The target is a YggL family protein from unclassified Roseateles.

Target sequence: MKQNPPQARQRSRRQRKKLRIGEFQELAFDVHATLKAELDDAAQERFIDELLLQLILPRGLDFGGGASGGFVAKLGRGSATEADREAVAAWFRARSEVAAVTVSPLQDAWHDGTQYVLTPQA

Starting minibinder sequence: EERERDLFLDLDGPYILTLPDGSEVDVRVTVRREGDVVELRIYRDGKLIETLLSKISSIVVEENIVYIPFARPGGRKFILRIPFNWEKLQ

Predicted starting complex, target first:
Amino acid sequence: MKQNPPQARQRSRRQRKKLRIGEFQELAFDVHATLKAELDDAAQERFIDELLLQLILPRGLDFGGGASGGFVAKLGRGSATEADREAVAAWFRARSEVAAVTVSPLQDAWHDGTQYVLTPQA
Amino acid sequence: EERERDLFLDLDGPYILTLPDGSEVDVRVTVRREGDVVELRIYRDGKLIETLLSKISSIVVEENIVYIPFARPGGRKFILRIPFNWEKLQ
């Protein structure tokens, strides 16, 4: 049985802004990279350092993932942009370690996702 | 002002986390002033498997607990909860 969810209540502008929906939606994207070979531990650490220092932090972006790619969003409020997608793809493509790279279309950064609370061991 | 800076310096270091599935991972927290972020690097069997960032301005301190929210691939979030004793900063 197929049923569209009912149109829920119409939310106010303030509610849409707090929930980051409608005109306040924040967009992000994924990057996926195929490496030419497995990186040793030191090379992996350097790759991530350079990714953060050369690309992610200077553009005010957020990142989660590893050398094979990950999630890219705007750091703080706002959306990642098409220019960010192009810059990320270009940065990975220029790396000698990378055989291929793709970036996803812009997609919603905010989901009704599960939050985990993690506490370090004493 | 100086206590906040000392707090951020005290966050640096290695931790062992127990994930929701019960497995343990080694993590390293690093405060990076260059982008005003806290970086979390997650290791399994000594190998770096994931790096996450959190904006320092997103950190919440309530009583003796520091809460650091991290984004995950796919838009999910998790919160790293670090118990902290303010009296040790005297």

None of these binders was made or assayed, and all structures and binding effects are predictions.

Trial 1 introduced G35T+P83G into the binder. G35, in a loop, had no stable target contact, while P83 in strand 7 rested against target T119 and P120. The variant ranked far lower than the starting design, which remained the parent. It could not be placed reliably on the target. Replacing rigid proline or flexible glycine may have disturbed the backbone, but neither mutation was tried alone.

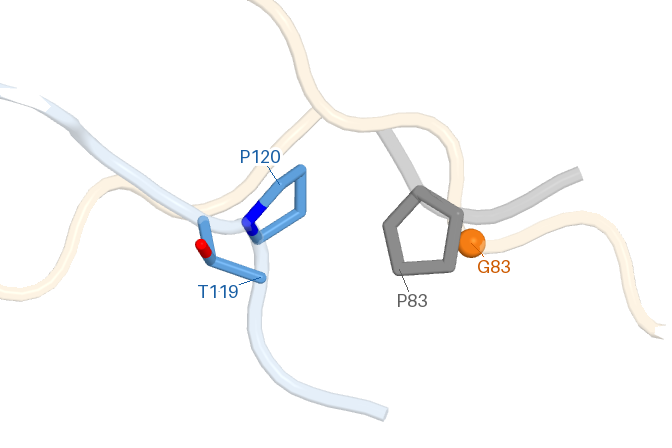
P83G near target T119 and P120, overlaid on the parent's pose, with the old side chain gray, the new one orange and target residues blue. These views use one predicted model apiece and draw its polar contacts as dashes; the text goes by what most predictions agree on, which may be fewer bonds.

Trial 2 made R76H in strand 7, where the arginine grazed target T114. Predicted affinity was higher, and the variant became the parent. The histidine only brushed target A109 and W110, and binder P73 lost its packing against target F71, so the contacts did not explain the gain.

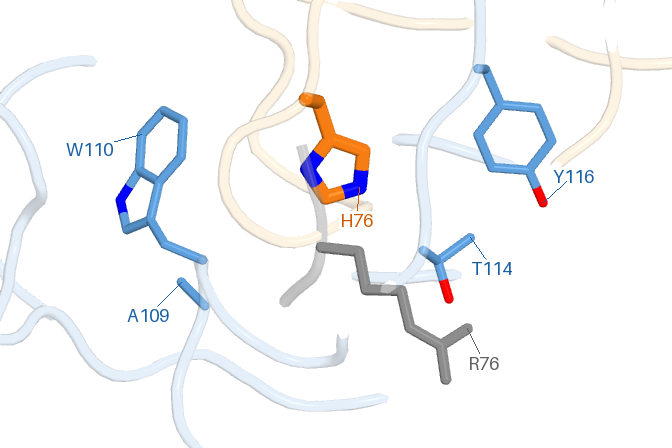
R76H with target A109, W110, T114 and Y116.

Trial 3 combined A71R+I79V. Binder A71 in strand 6 had lightly touched target D62 and F71, and I79 in strand 7 had no persistent contact in this parent. The pair was predicted to boost binding and was carried forward. In a shifted pose, R71 formed a salt bridge with target D62, lay against F71 and hydrogen-bonded to the K74 backbone. V79 packed against target Q115 and made backbone hydrogen bonds with Y116 and L118. Both charge complementarity and strand pairing plausibly helped, although their shares could not be separated.

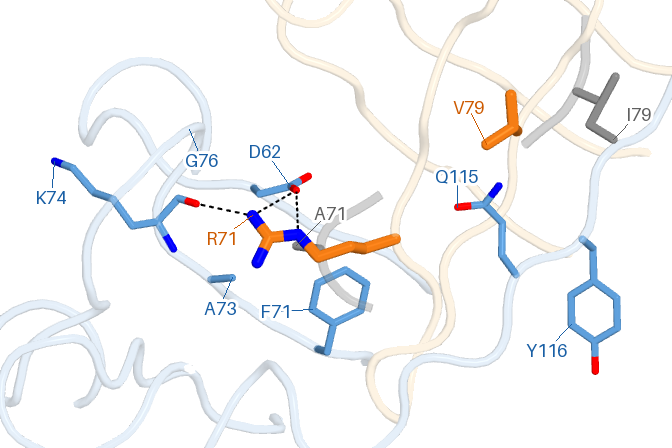
A71R+I79V with target D62, F71, K74, Q115 and Y116.

Trial 4 tested R81E in strand 7, where the arginine lay against target V117 and paired its backbone with L118. Predicted affinity was much lower, and the parent was kept. The glutamate held no stable contact, and binder Y15 and I16 lost interactions with the target's C-terminal tail at Q121 and A122. A shorter, negative side chain probably could not replace arginine's packing on valine, loosening the strand pairing.

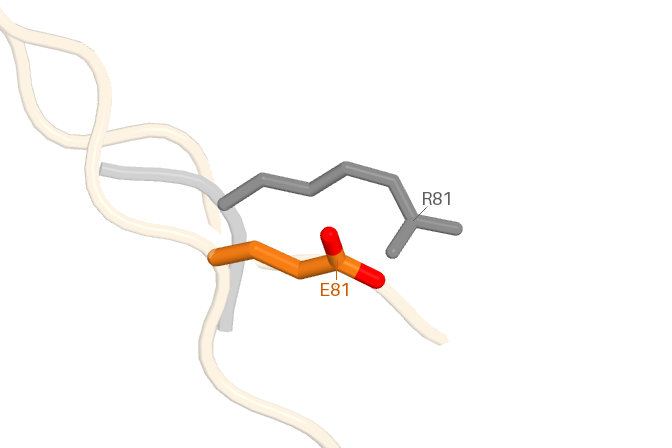
R81E, with the parent overlaid on the variant's pose.

Trial 5 introduced Y15W+F78Y. Binder Y15 in strand 1 contacted target P120, Q121 and A122, and F78 in strand 7 contacted target Y116 and L118. The variant ranked higher and became the parent. Both new rings kept the same partners, while binder H76 gained packing against target G113 and a hydrogen bond to the T114 backbone. The larger aromatics may have seated the tail better, though neither could be credited alone.

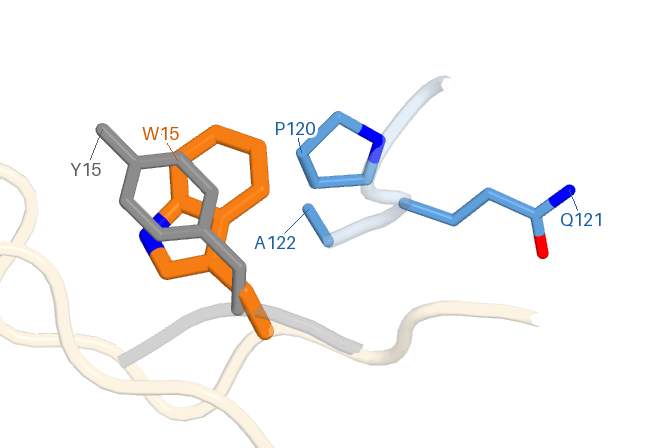
Y15W with target P120, Q121 and A122.

Trial 6 made W15F, replacing the tryptophan that covered target P120 through A122. The mutation was predicted to diminish binding sharply and was discarded. The phenylalanine sat farther from the tail's tip, on target L118, T119 and P120, with a backbone hydrogen bond to Q121. Binder I16 switched its backbone partner from target Q121 to T119. The broad indole probably held the tail in a more favorable alignment than a phenyl ring could.

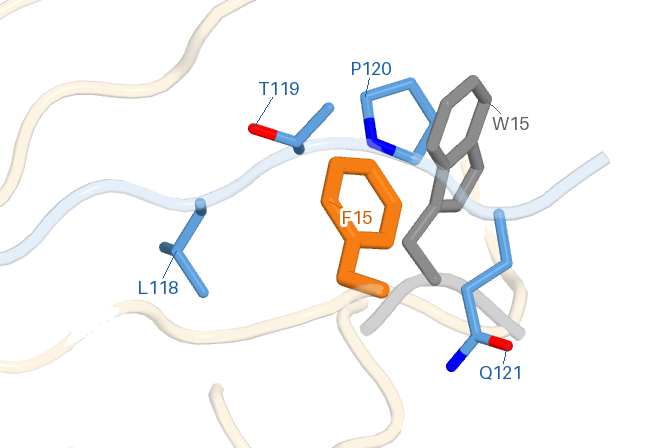
W15F with target L118, T119, P120 and Q121.

In trial 7, Y78G removed the strand 7 ring that lay against target Y116 and L118. The variant ranked far below the parent and was dropped. The glycine only grazed target T114, the pose shifted, and binder W15 slid from target Q121 and A122 toward L118 and T119. Glycine offers no side-chain packing and favors strands poorly, and both effects likely contributed.

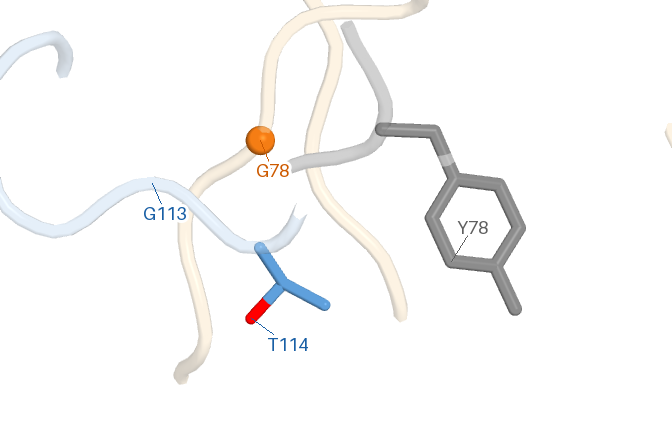
Y78G with target G113 and T114.

Trial 8 tested E50F in strand 4, where the glutamate rested on target G65. Predicted affinity was far lower, so the parent stayed. The phenylalanine contacted both target G64 and G65, but the pose moved and binder W15 and I16 lost their hold on the tail's tip. A bulky ring may fit poorly against this glycine stretch without displacing the binder.

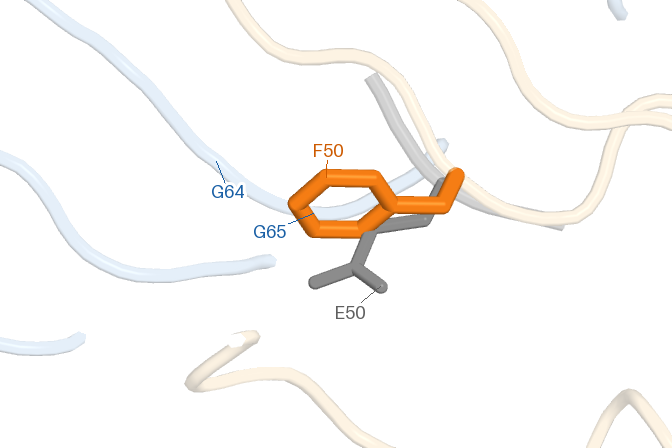
E50F with target G64 and G65.

Trial 9 combined E50F+P73S, changing the glutamate on target G65 and the strand 6 proline, which in this parent packed against target F71. The pair ranked much lower and was not retained. F50 again met target G64 and G65 in a shifted pose, and S73 made no lasting contact. Because E50F alone had been so costly, the effect of the serine was unclear.

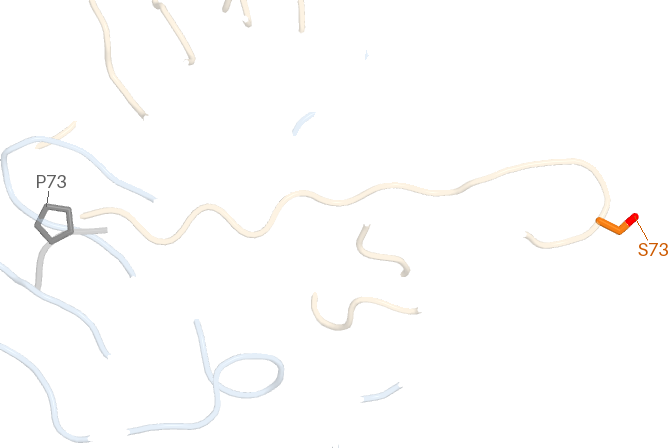
P73S, with the parent overlaid on the variant's pose.

Trial 10 made W15F+R72A. Binder W15 covered target P120 through A122, and R72 in strand 6 brushed target F71. The pair was predicted to diminish binding and was set aside. F15 again settled on target L118 through P120, while A72 remained in marginal contact with target F71. The altered tail alignment probably accounted for the loss. The drop was smaller than with W15F alone, for reasons the contacts did not reveal.

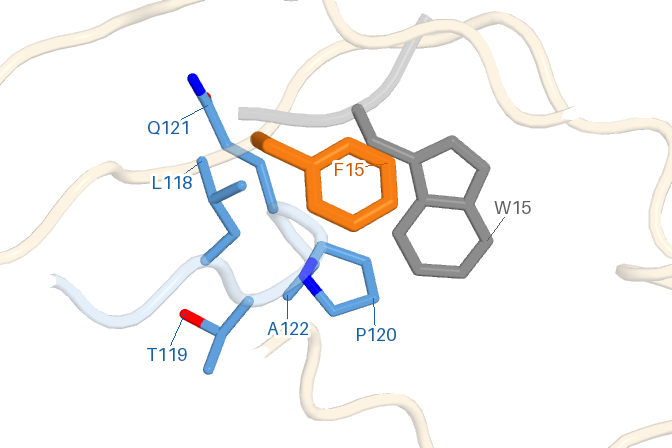
W15F with target L118 through A122.

Trial 11 introduced R32E in strand 2, where the arginine formed a salt bridge with target D49. Predicted affinity was lower, and the parent was unchanged. The glutamate had no stable partner, and binder V37 lost its packing against target L57 and L75. The charge reversal likely turned attraction to this acidic target helix into repulsion.

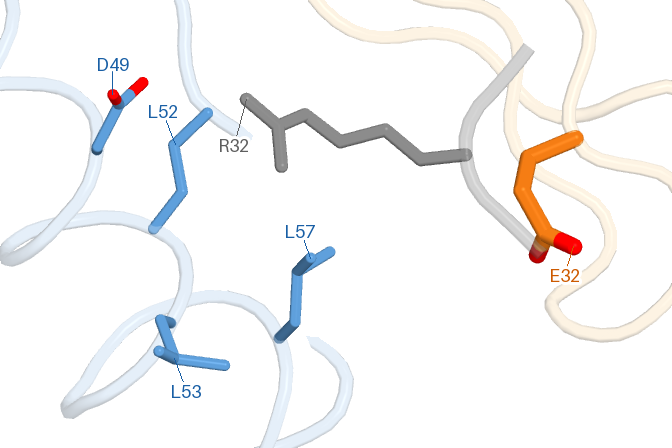
R32E with target D49, L52, L53 and L57.

Trial 12 combined E50F+K77R. Binder E50 rested on target G65, while K77 in strand 7 packed against target W110 and Q115 and paired its backbone with T114 and Y116. The variant ranked far lower and was discarded. The pose shifted, with F50 on target G64 and G65 and R77 lacking any stable contact. The resemblance to trial 8 pointed to E50F as the likely cause.

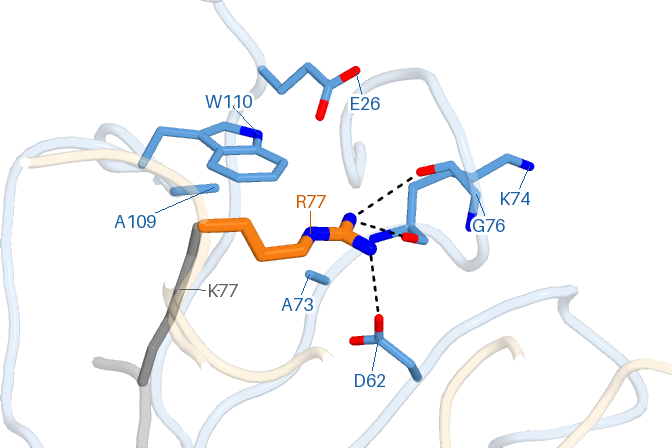
K77R with target residues including D62, K74, A109 and W110.

Trial 13 tested K77R alone, replacing the lysine beside target W110 and Q115. Predicted affinity was essentially unchanged, and the parent kept its lysine. The arginine preserved the packing and backbone pairing, and added hydrogen bonds to target Q115 and the W110 backbone without evident benefit. Either long, basic side chain appeared to suit this site, further implicating E50F in trial 12.

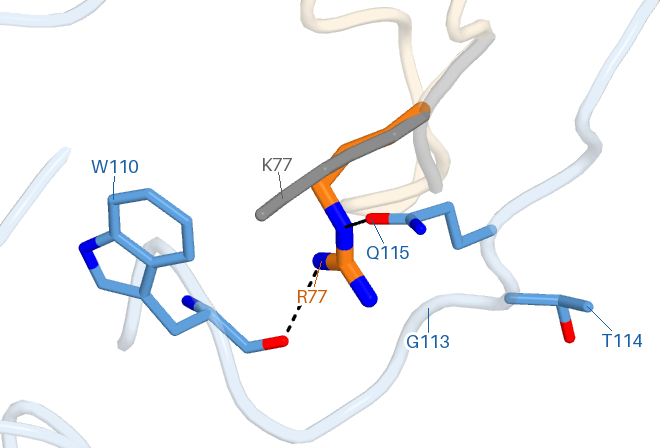
K77R with target W110, G113, T114 and Q115.

In trial 14, L52A shortened the binder's strand 4 leucine, which lay over target G64. The mutation was predicted to diminish binding greatly and was not kept. The alanine only skimmed target F63 and G64, and binder W15 lost contact with target Q121 and A122. Leucine probably supplied the reach needed to cover a target position with no side chain.

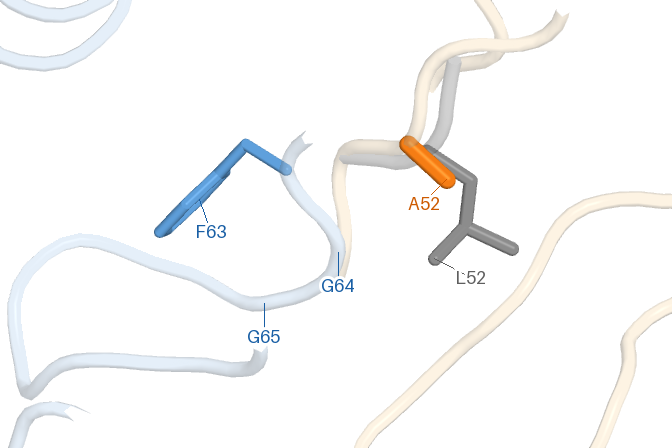
L52A with target F63, G64 and G65.

Trial 15 made L80A in strand 7, where the leucine packed against target P120. The variant ranked far lower, leaving the parent in place. The alanine made only glancing contact with target L118, and binder W15 and I16 again lost interactions at the tail's tip. The leucine likely provided a hydrophobic seat for the target proline and so helped position the tail.

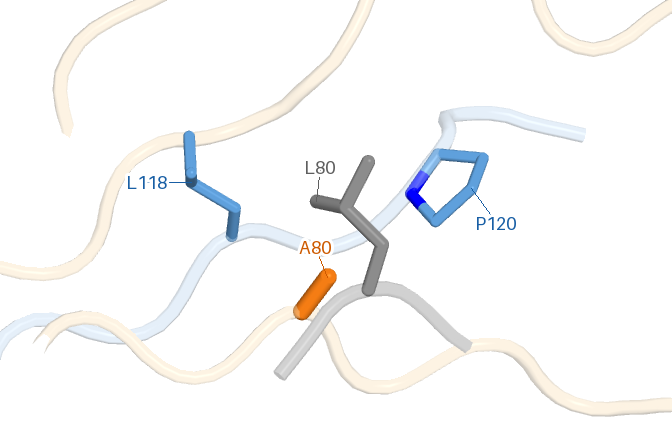
L80A with target L118 and P120.

Trial 16 introduced R71V+V79I. Binder R71 formed a salt bridge with target D62, packed against F71 and W110, and bonded to the K74 backbone. Binder V79 contacted target Q115 and V117 and paired with Y116 and L118. Predicted affinity was lower, and the parent was retained. I79 kept all those contacts, whereas V71 kept only the packing against target F71. Loss of the arginine's interactions was the likelier cause, although it was not isolated.

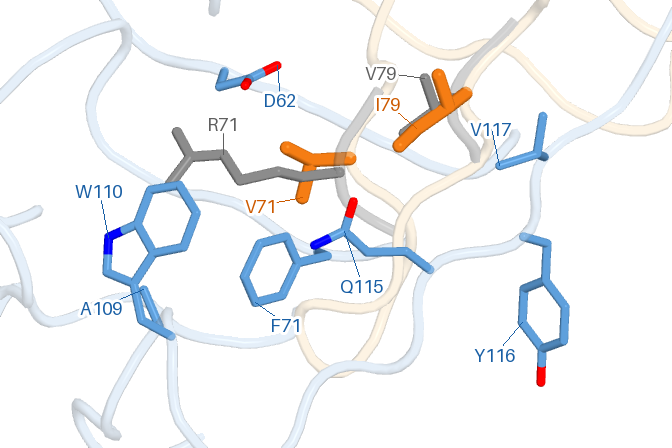
R71V+V79I with target D62, F71, W110, Q115 and V117.

The best design came from trial 5. It carried Y15W+A71R+R76H+F78Y+I79V and ranked far higher than the starting design.

Final sequence: EERERDLFLDLDGPWILTLPDGSEVDVRVTVRREGDVVELRIYRDGKLIETLLSKISSIVVEENIVYIPFRRPGGHKYVLRIPFNWEKLQ

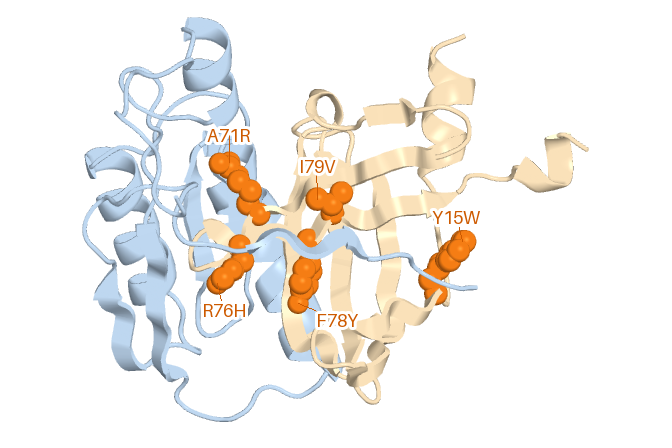
The final complex, with the target pale blue, the binder pale orange and side chains that differ from the start shown as orange spheres.

Overall, the predictions favored a binder that paired strand 7 with target T114 through L118 and strand 4 with target F63 through G65. Along the target's C-terminal segment, the favored binder residues were tryptophan at 15, an aromatic at 78, leucine at 80 and arginine at 81. Histidine was preferred to arginine at 76, lysine or arginine served at 77, and either β-branched residue tried at 79 could support the pairing. Over the target's glycines, binder position 52 favored leucine's hydrophobic reach. Basic side chains suited the acidic patches, with binder R32 facing target D49 and, on evidence from paired mutations only, binder R71 facing target D62. The predictions disfavored phenylalanine at binder 15 or 50, glutamate at 32 or 81, truncation at 52, 78 or 80, and G35T+P83G. Many of the large predicted losses coincided with binder W15 and I16 slipping from the end of the target's tail, suggesting that this alignment was worth preserving.